# Mutating a minibinder against a Lactococcus DUF4231 protein

The target is a DUF4231 domain-containing protein from Lactococcus.

Target sequence: MDLDDFKNQNEVDELAYLKERLNEQIEWYDKKSKTNKKWYLFLKTISYICMALTPFILAVGWPIYYSGGTSLVTLICESIMSLFNYKDLWITYRQTTELLTKERVMFQTSTGIYRETEFPFADLVERCETIISKENINWTNLTQNDKKPKVEEKQNGV

Starting binder: DEREIIAYFIKEMAKILTNIIENKLQRVKKQLDDDDDDDEQREQAERQIDNLETAKKKIKAKAAAYVALIYAADNGPNSEVAALFLKFLLRPLL

Predicted complex (target, then binder):
Amino acid sequence: MDLDDFKNQNEVDELAYLKERLNEQIEWYDKKSKTNKKWYLFLKTISYICMALTPFILAVGWPIYYSGGTSLVTLICESIMSLFNYKDLWITYRQTTELLTKERVMFQTSTGIYRETEFPFADLVERCETIISKENINWTNLTQNDKKPKVEEKQNGV
Amino acid sequence: DEREIIAYFIKEMAKILTNIIENKLQRVKKQLDDDDDDDEQREQAERQIDNLETAKKKIKAKAAAYVALIYAADNGPNSEVAALFLKFLLRPLL
Repeated sequence: MDLDDFKNQNEVDELAYLKERLNEQIEWYDKKSKTNKKWYLFLKTISYICMALTPFILAVGWPIYYSGGTSLVTLICESIMSLFNYKDLWITYRQTTELLTKERVMFQTSTGIYRETEFPFADLVERCETIISKENINWTNLTQNDKKPKVEEKQNGV
Repeated sequence: DEREIIAYFIKEMAKILTNIIENKLQRVKKQLDDDDDDDEQREQAERQIDNLETAKKKIKAKAAAYVALIYAADNGPNSEVAALFLKFLLRPLL
């Protein structure tokens, strides 16, 4: 393989980045945003319904076990939503999707910073990969804080 | 009797859920103390701490409201008491 063939692939690398990296990342974040939104709305709806059913069951005079059950379901759903951060992940992934889409559109139409720069594709890659890198760090902190590798430190030191 | 048993389970479930949330809250606070270099990581951890504190308060408040509702339903007109507590329970969710 000649080194000149690798270096002459700059235009192919630009198209590959747009189609195989940037577009796939935009779709991935969009799907993750929608999935977290669905789980959040599902659990919130169940929690809301069970919260309303608890006093209704008591007012109608049905066995109190049913009101105990609906109240427990409500508490569990609220806890799950808080522990898995569905609302925060939904909003964060939506924002990342919109930021990456904005950068793609501005690059393709030569607007904003891409209007005035000498190296628009390099700026696109740098800005988009910075956004993606920050989002990956944020996701790890939101979902896996107790799995962060610290060899000398135990999380159960108490 | 049945009301005392159900109130006991609601209180105990709230304690369990609050303890689980408190454990995660303490782990996030430890990570914040260890990671002091990136403003965005710090800001995200602070938001997560605020969300977990809010969730803990909401669970305690809802558990207390359900216990009060169960005892109030025994002592008076169920529809009027239930409507009042439903209004207070739903307000924080909206």

All structures and binding outcomes here are computed predictions, not measurements.

## N51Y + L93V

For N51Y + L93V, the predicted verdict is neutral for binding. On binder helix 2, N51 hydrogen-bonds to target D88, whereas tyrosine rests against target S82. Shortening the binder's loop residue L93 removes its contact with target M51. The starting design remains the current lead.

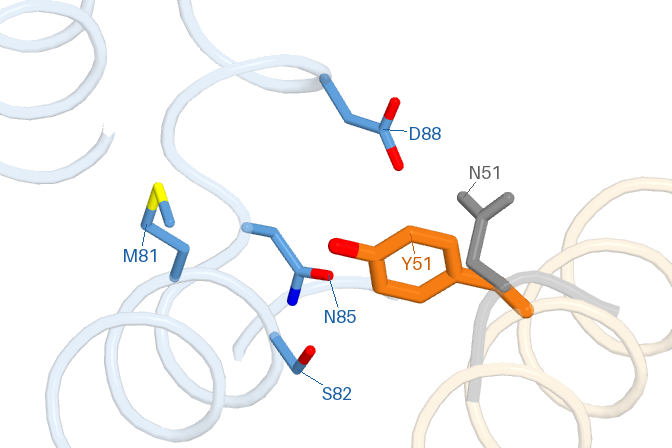
N51Y, with the old side chain in gray, the new one in orange, and target M81, S82, N85 and D88 in blue. Dashes in these pictures mark polar contacts in a single prediction; the discussion ignores those that don't recur across predictions.

## I21V + K62M

I21V + K62M is flagged for a predicted loss of affinity. On helix 1, valine still reaches target L83. On helix 2, methionine settles against target L75 and E78, which lysine only grazes. Other contacts disappear, including binder L17 with target I76 and binder I59 with target S79. Lost bulk at 21 or lost positive charge near the target glutamate could be responsible.

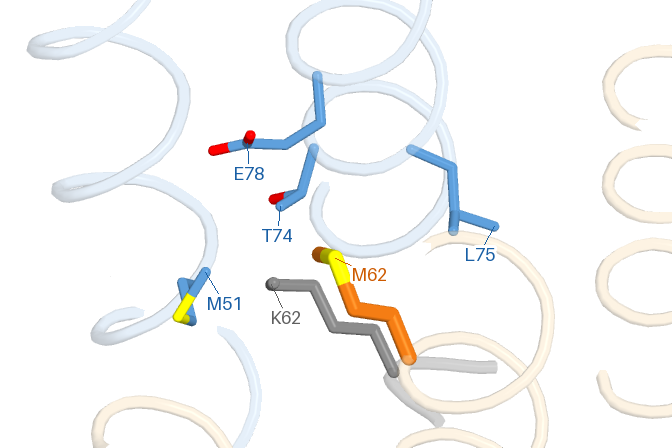
K62M beside target M51, T74, L75 and E78.

## Y66F

The predicted effect of Y66F on binding is strongly positive. Y66, on binder helix 2, lies against target T54, S71 and T74. Phenylalanine keeps these neighbors and adds target M51 and L75, while binder A63 also reaches L75. Burying a hydroxyl without a good hydrogen-bond partner is costly, so removing it probably lets the ring sit more comfortably. This variant becomes the current lead.

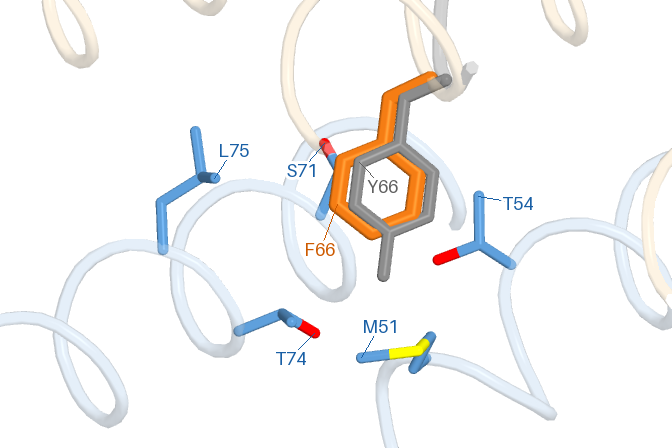
Y66F among target M51, T54, S71, T74 and L75.

## D36G

With D36G in the binder, the target is expected to find an essentially unchanged partner. Neither residue at this loop position holds a contact with the target, which probably explains the indifference. The mutation is not kept.

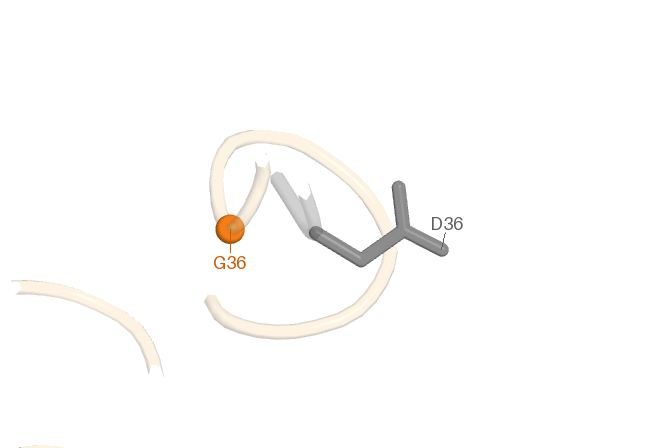
D36G, with no target residue near enough to draw.

## A55Q + L90F

A55Q + L90F yields a binder predicted to grip less firmly than the current lead. On helix 2, A55 only brushes target S82, while glutamine presses against it and forms a hydrogen bond. On helix 3, F90 keeps leucine's contact with target M51 and adds Y48 and A52. Binder K24, however, stops packing against target L83. This pair alone cannot tell us which mutation is costly.

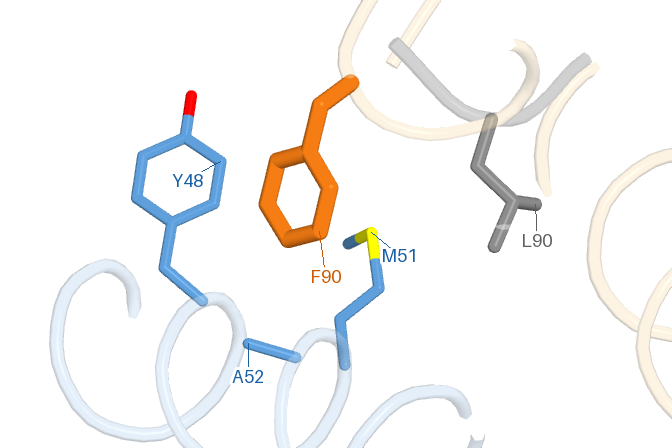
L90F near target Y48, M51 and A52, with the old binder overlaid on the new pose.

## A55Q

On its own, A55Q is computed to destabilize binding. Glutamine again hydrogen-bonds to target S82, but binder N51 loses its bond to target D88. The longer side chain may crowd a place where alanine lets the helices approach closely. A new hydrogen bond has to be weighed against what it displaces.

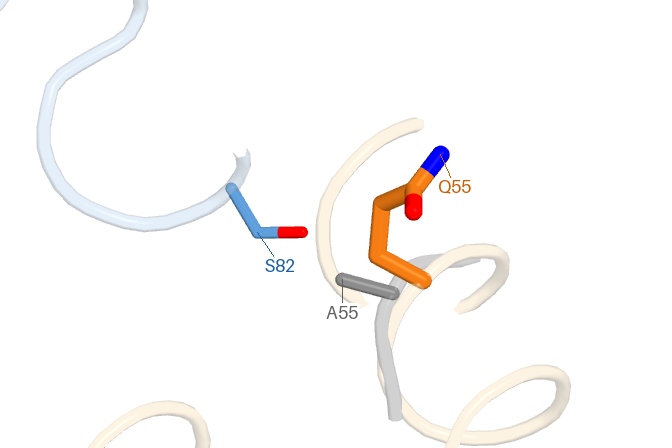
A55Q beside target S82.

## Q44R + L90F

Q44R + L90F registers as making little difference to predicted affinity. On helix 2, arginine retains Q44's contact with target N138, reaches L142 and forms a salt bridge with E135. Binder position 90 trades target M51 for F56, and the pose shifts. The salt bridge may only repay the cost of drawing its charges away from water. Neither mutation is kept.

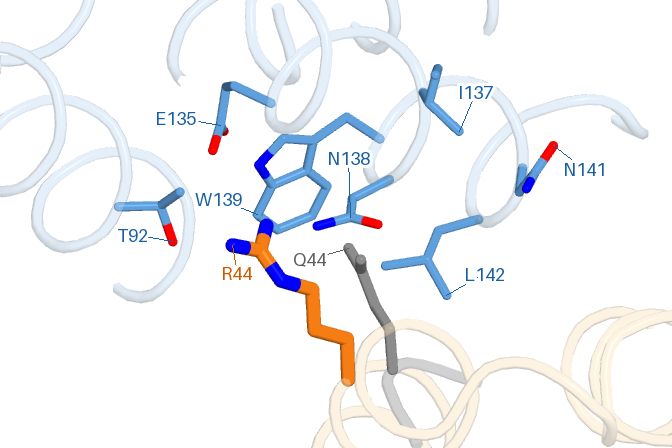
Q44R with target residues including E135, N138 and L142.

## F9Q + Q48Y

The modelled effect of F9Q + Q48Y on binding is positive. Position 9, on helix 1, only skims target L72 with either residue. On helix 2, Q48 has glancing contacts, but tyrosine lies against target L83, N85 and T143 and hydrogen-bonds to the L83 backbone. The pose shifts: binder K24 moves its hydrogen bond from that backbone to the backbone of target L142, binder R27 forms a salt bridge with target D146, and binder Q41 bonds to target N138.

Tyrosine seems suited to this site because both its ring and its hydroxyl find partners, although its contribution is not separated from that of F9Q. Both mutations join Y66F in the current lead.

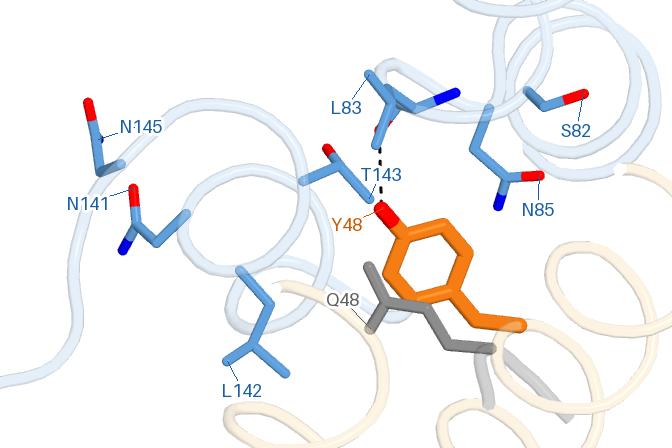
Q48Y with target residues including L83, N85, L142 and T143.

## I6V + N19A

If I6V + N19A is introduced, the target should, by prediction, find much the same partner. On helix 1, valine preserves I6's contacts with target I64 and Y65, so a smaller branched side chain appears sufficient. Binder position 19 has no lasting contact either way. The current lead stands.

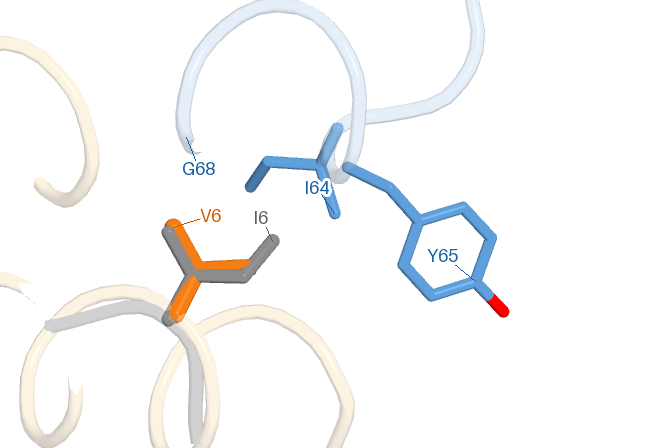
I6V beside target I64, Y65 and G68.

## L90F

L90F yields a binder expected to hold about as firmly as the current lead. In the present pose, neither leucine nor phenylalanine at this helix 3 position stays in touch with the target, so the larger ring apparently has nothing to add.

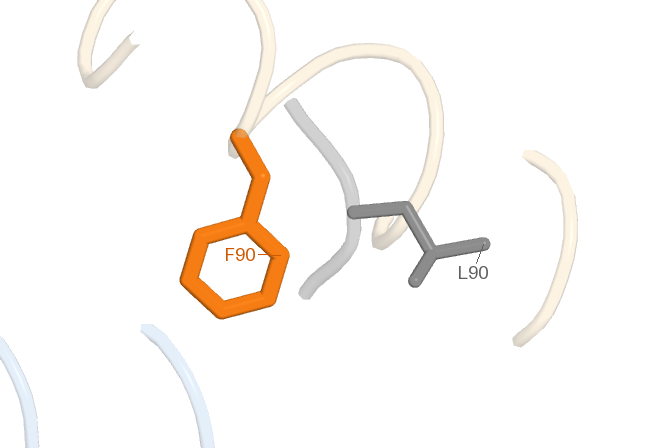
L90F, with the old binder overlaid on the new pose and no target residue close enough to show.

## A55Q + A73Q

For A55Q + A73Q, the computed verdict is weaker binding. Binder Q55 again bonds to target S82. In a binder loop, Q73 keeps alanine's contact with target L58 and adds a hydrogen bond to its backbone. Binder K62 gains a salt bridge with target E78, but links to target K134, N138 and D146 are lost. A55Q is the likelier culprit, given its earlier result alone.

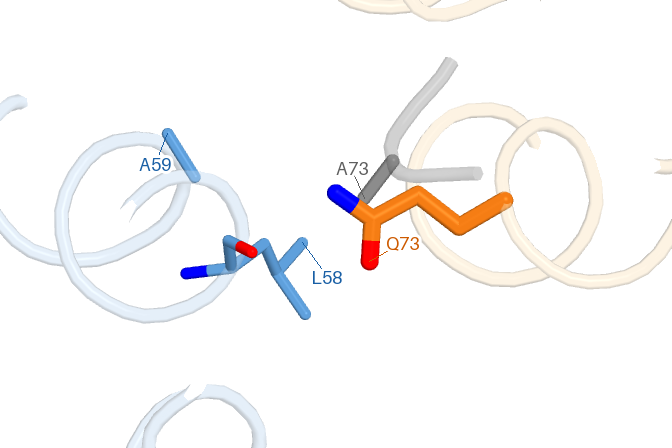
A73Q beside target L58 and A59.

## Q41G + Q44R

Q41G + Q44R signals no real change in predicted affinity. On helix 2, glycine gives up Q41's hydrogen bond to target N138. Arginine exchanges Q44's contacts with target K134 and W139 for packing against T92 and a salt bridge with E135. These changes may offset each other, or each may matter little.

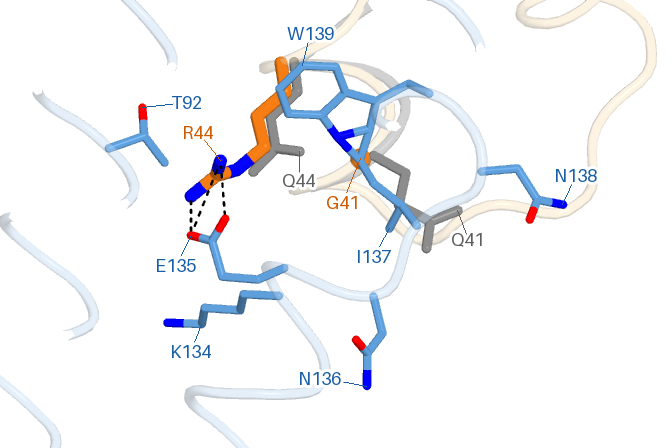
Q41G + Q44R with target residues including T92, K134, E135, N138 and W139.

## I6V + Q44R

The predicted effect of I6V + Q44R is neutral. Binder V6 still meets target I64 and Y65. This time binder R44 retains the hydrogen bond to the target K134 backbone while pairing with E135. Even so, the added charge pair brings no evident advantage, and the current lead is unchanged.

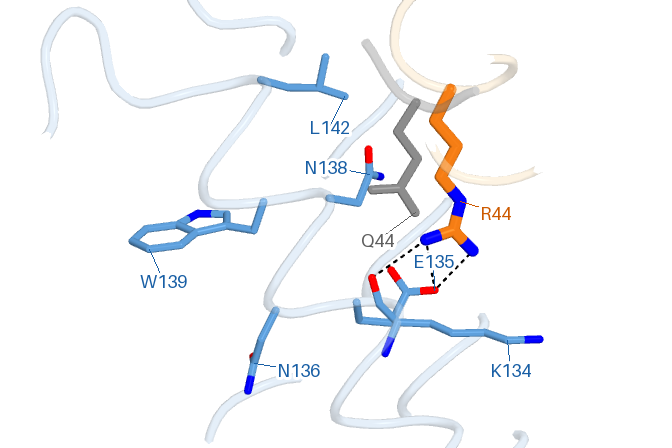
Q44R with target residues including K134, E135 and N138.

## L93A

Engineering in L93A is predicted to leave the target with an equally tight partner. This binder loop residue touches target M51 in the starting design but has no persistent contact in the current lead, so trimming it probably removes little of use.

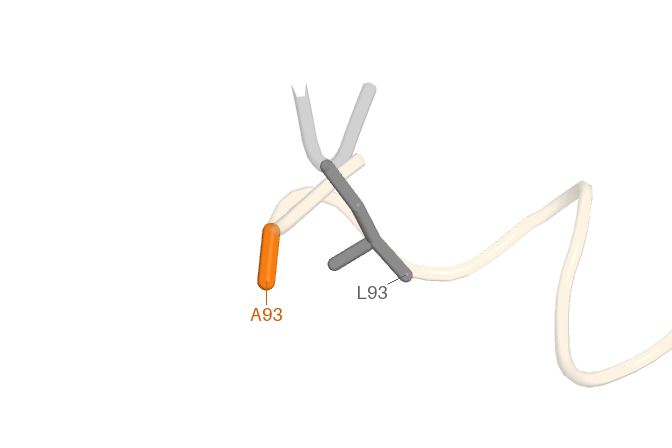
L93A, with no target residue within drawing distance.

## A73L + V81T

A73L + V81T gives a binder whose modelled grip is comparable to the current lead's. Leucine in the loop touches target L58, as alanine already does, while binder I70 loses its packing against target L58 and I64. Position 81, on helix 3, has no steady partner before or after. Extra bulk at 73 seems unnecessary.

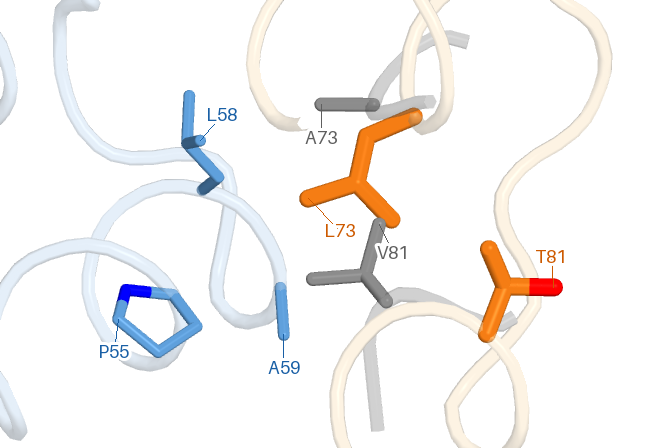
A73L + V81T with target P55, L58 and A59.

## D34L + F85L

D34L + F85L is computed to be neutral for binding. Position 34, on helix 1, does not engage the target in either form. On helix 3, F85 rests against target P55 and F56, and leucine loses both contacts. That patch may therefore contribute only modestly.

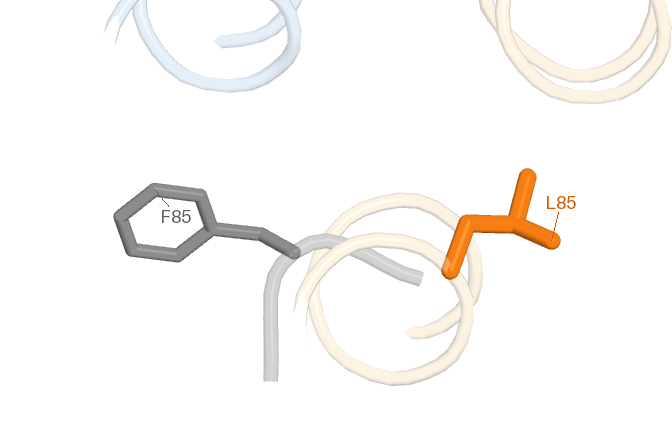
F85L, with the old binder overlaid on the new pose and no target residue near enough to draw.

## I70V

I70V comes up as making little difference to expected affinity. On helix 2, isoleucine sits against target L58 and I64, which the shorter valine only grazes. Snug packing here appears dispensable.

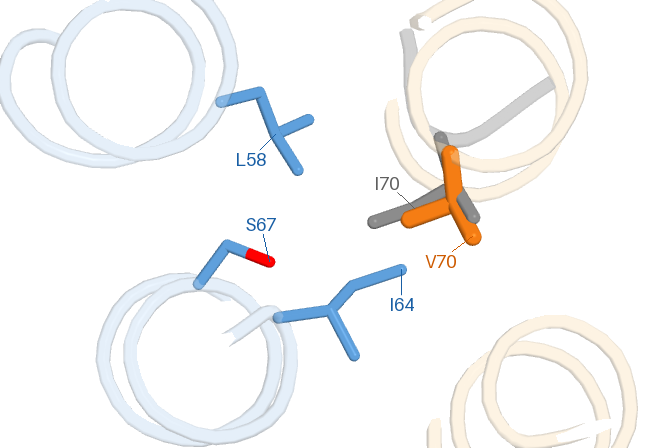
I70V beside target L58, I64 and S67.

## I70T + F85I

The modelled effect of I70T + F85I is neutral. Binder T70 keeps target I64 but loses L58, and binder I85 lets go of target P55 and F56. Polar links to target N138, L142 and D146 also disappear. The contacts do not explain why so much loss is tolerated. Neither mutation is carried forward.

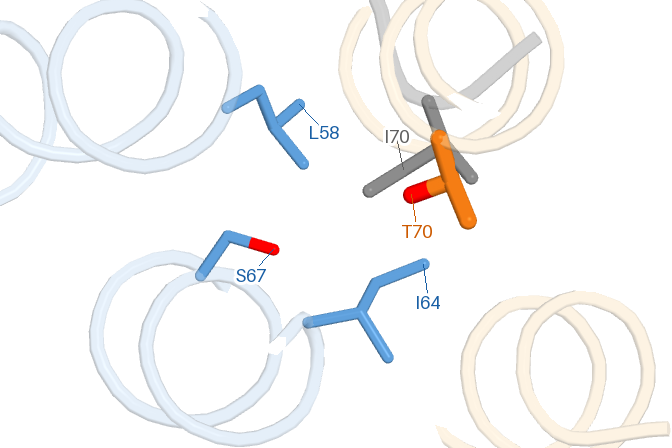
I70T beside target L58, I64 and S67.

## The final design: F9Q + Q48Y + Y66F

The best design overall carries F9Q + Q48Y + Y66F. It is predicted to bind far better than the starting binder, with a confidently modelled interface.

Final binder: DEREIIAYQIKEMAKILTNIIENKLQRVKKQLDDDDDDDEQREQAERYIDNLETAKKKIKAKAAAFVALIYAADNGPNSEVAALFLKFLLRPLL

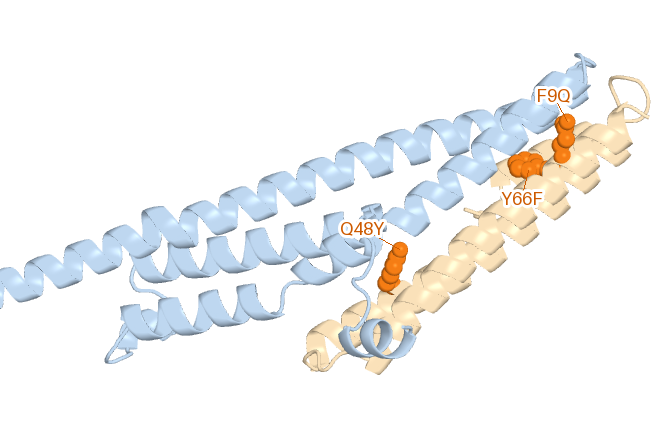
The final complex, with the target in pale blue, the binder in pale orange, and F9Q, Q48Y and Y66F as orange spheres.

## What this target wants from a binder

The predictions most clearly favor phenylalanine over tyrosine at binder position 66, where a nonpolar ring fits among target M51, T54, S71, T74 and L75. They also favor tyrosine at 48, tested only together with F9Q, where the hydroxyl can bond to the target L83 backbone. The likely lesson is to put a hydroxyl into the interface only where a partner awaits it.

Hydrophobic residues on binder helix 1 supply much of the remaining modelled interface: I6 meets target I64 and Y65, while M13, L17, I20 and I21 follow the target helix from L72 to L83. Valine serves at 6, but M13, L17 and I20 are never varied, so their importance is inferred from contacts alone.

The predictions favor keeping the small alanine at binder position 55, since every variant with glutamine there fares worse, and they disfavor I21V + K62M as a pair. They show no clear reward for arginine at 44 or extra bulk at 73 and 90, and they tolerate smaller side chains at 70, 85 and 93.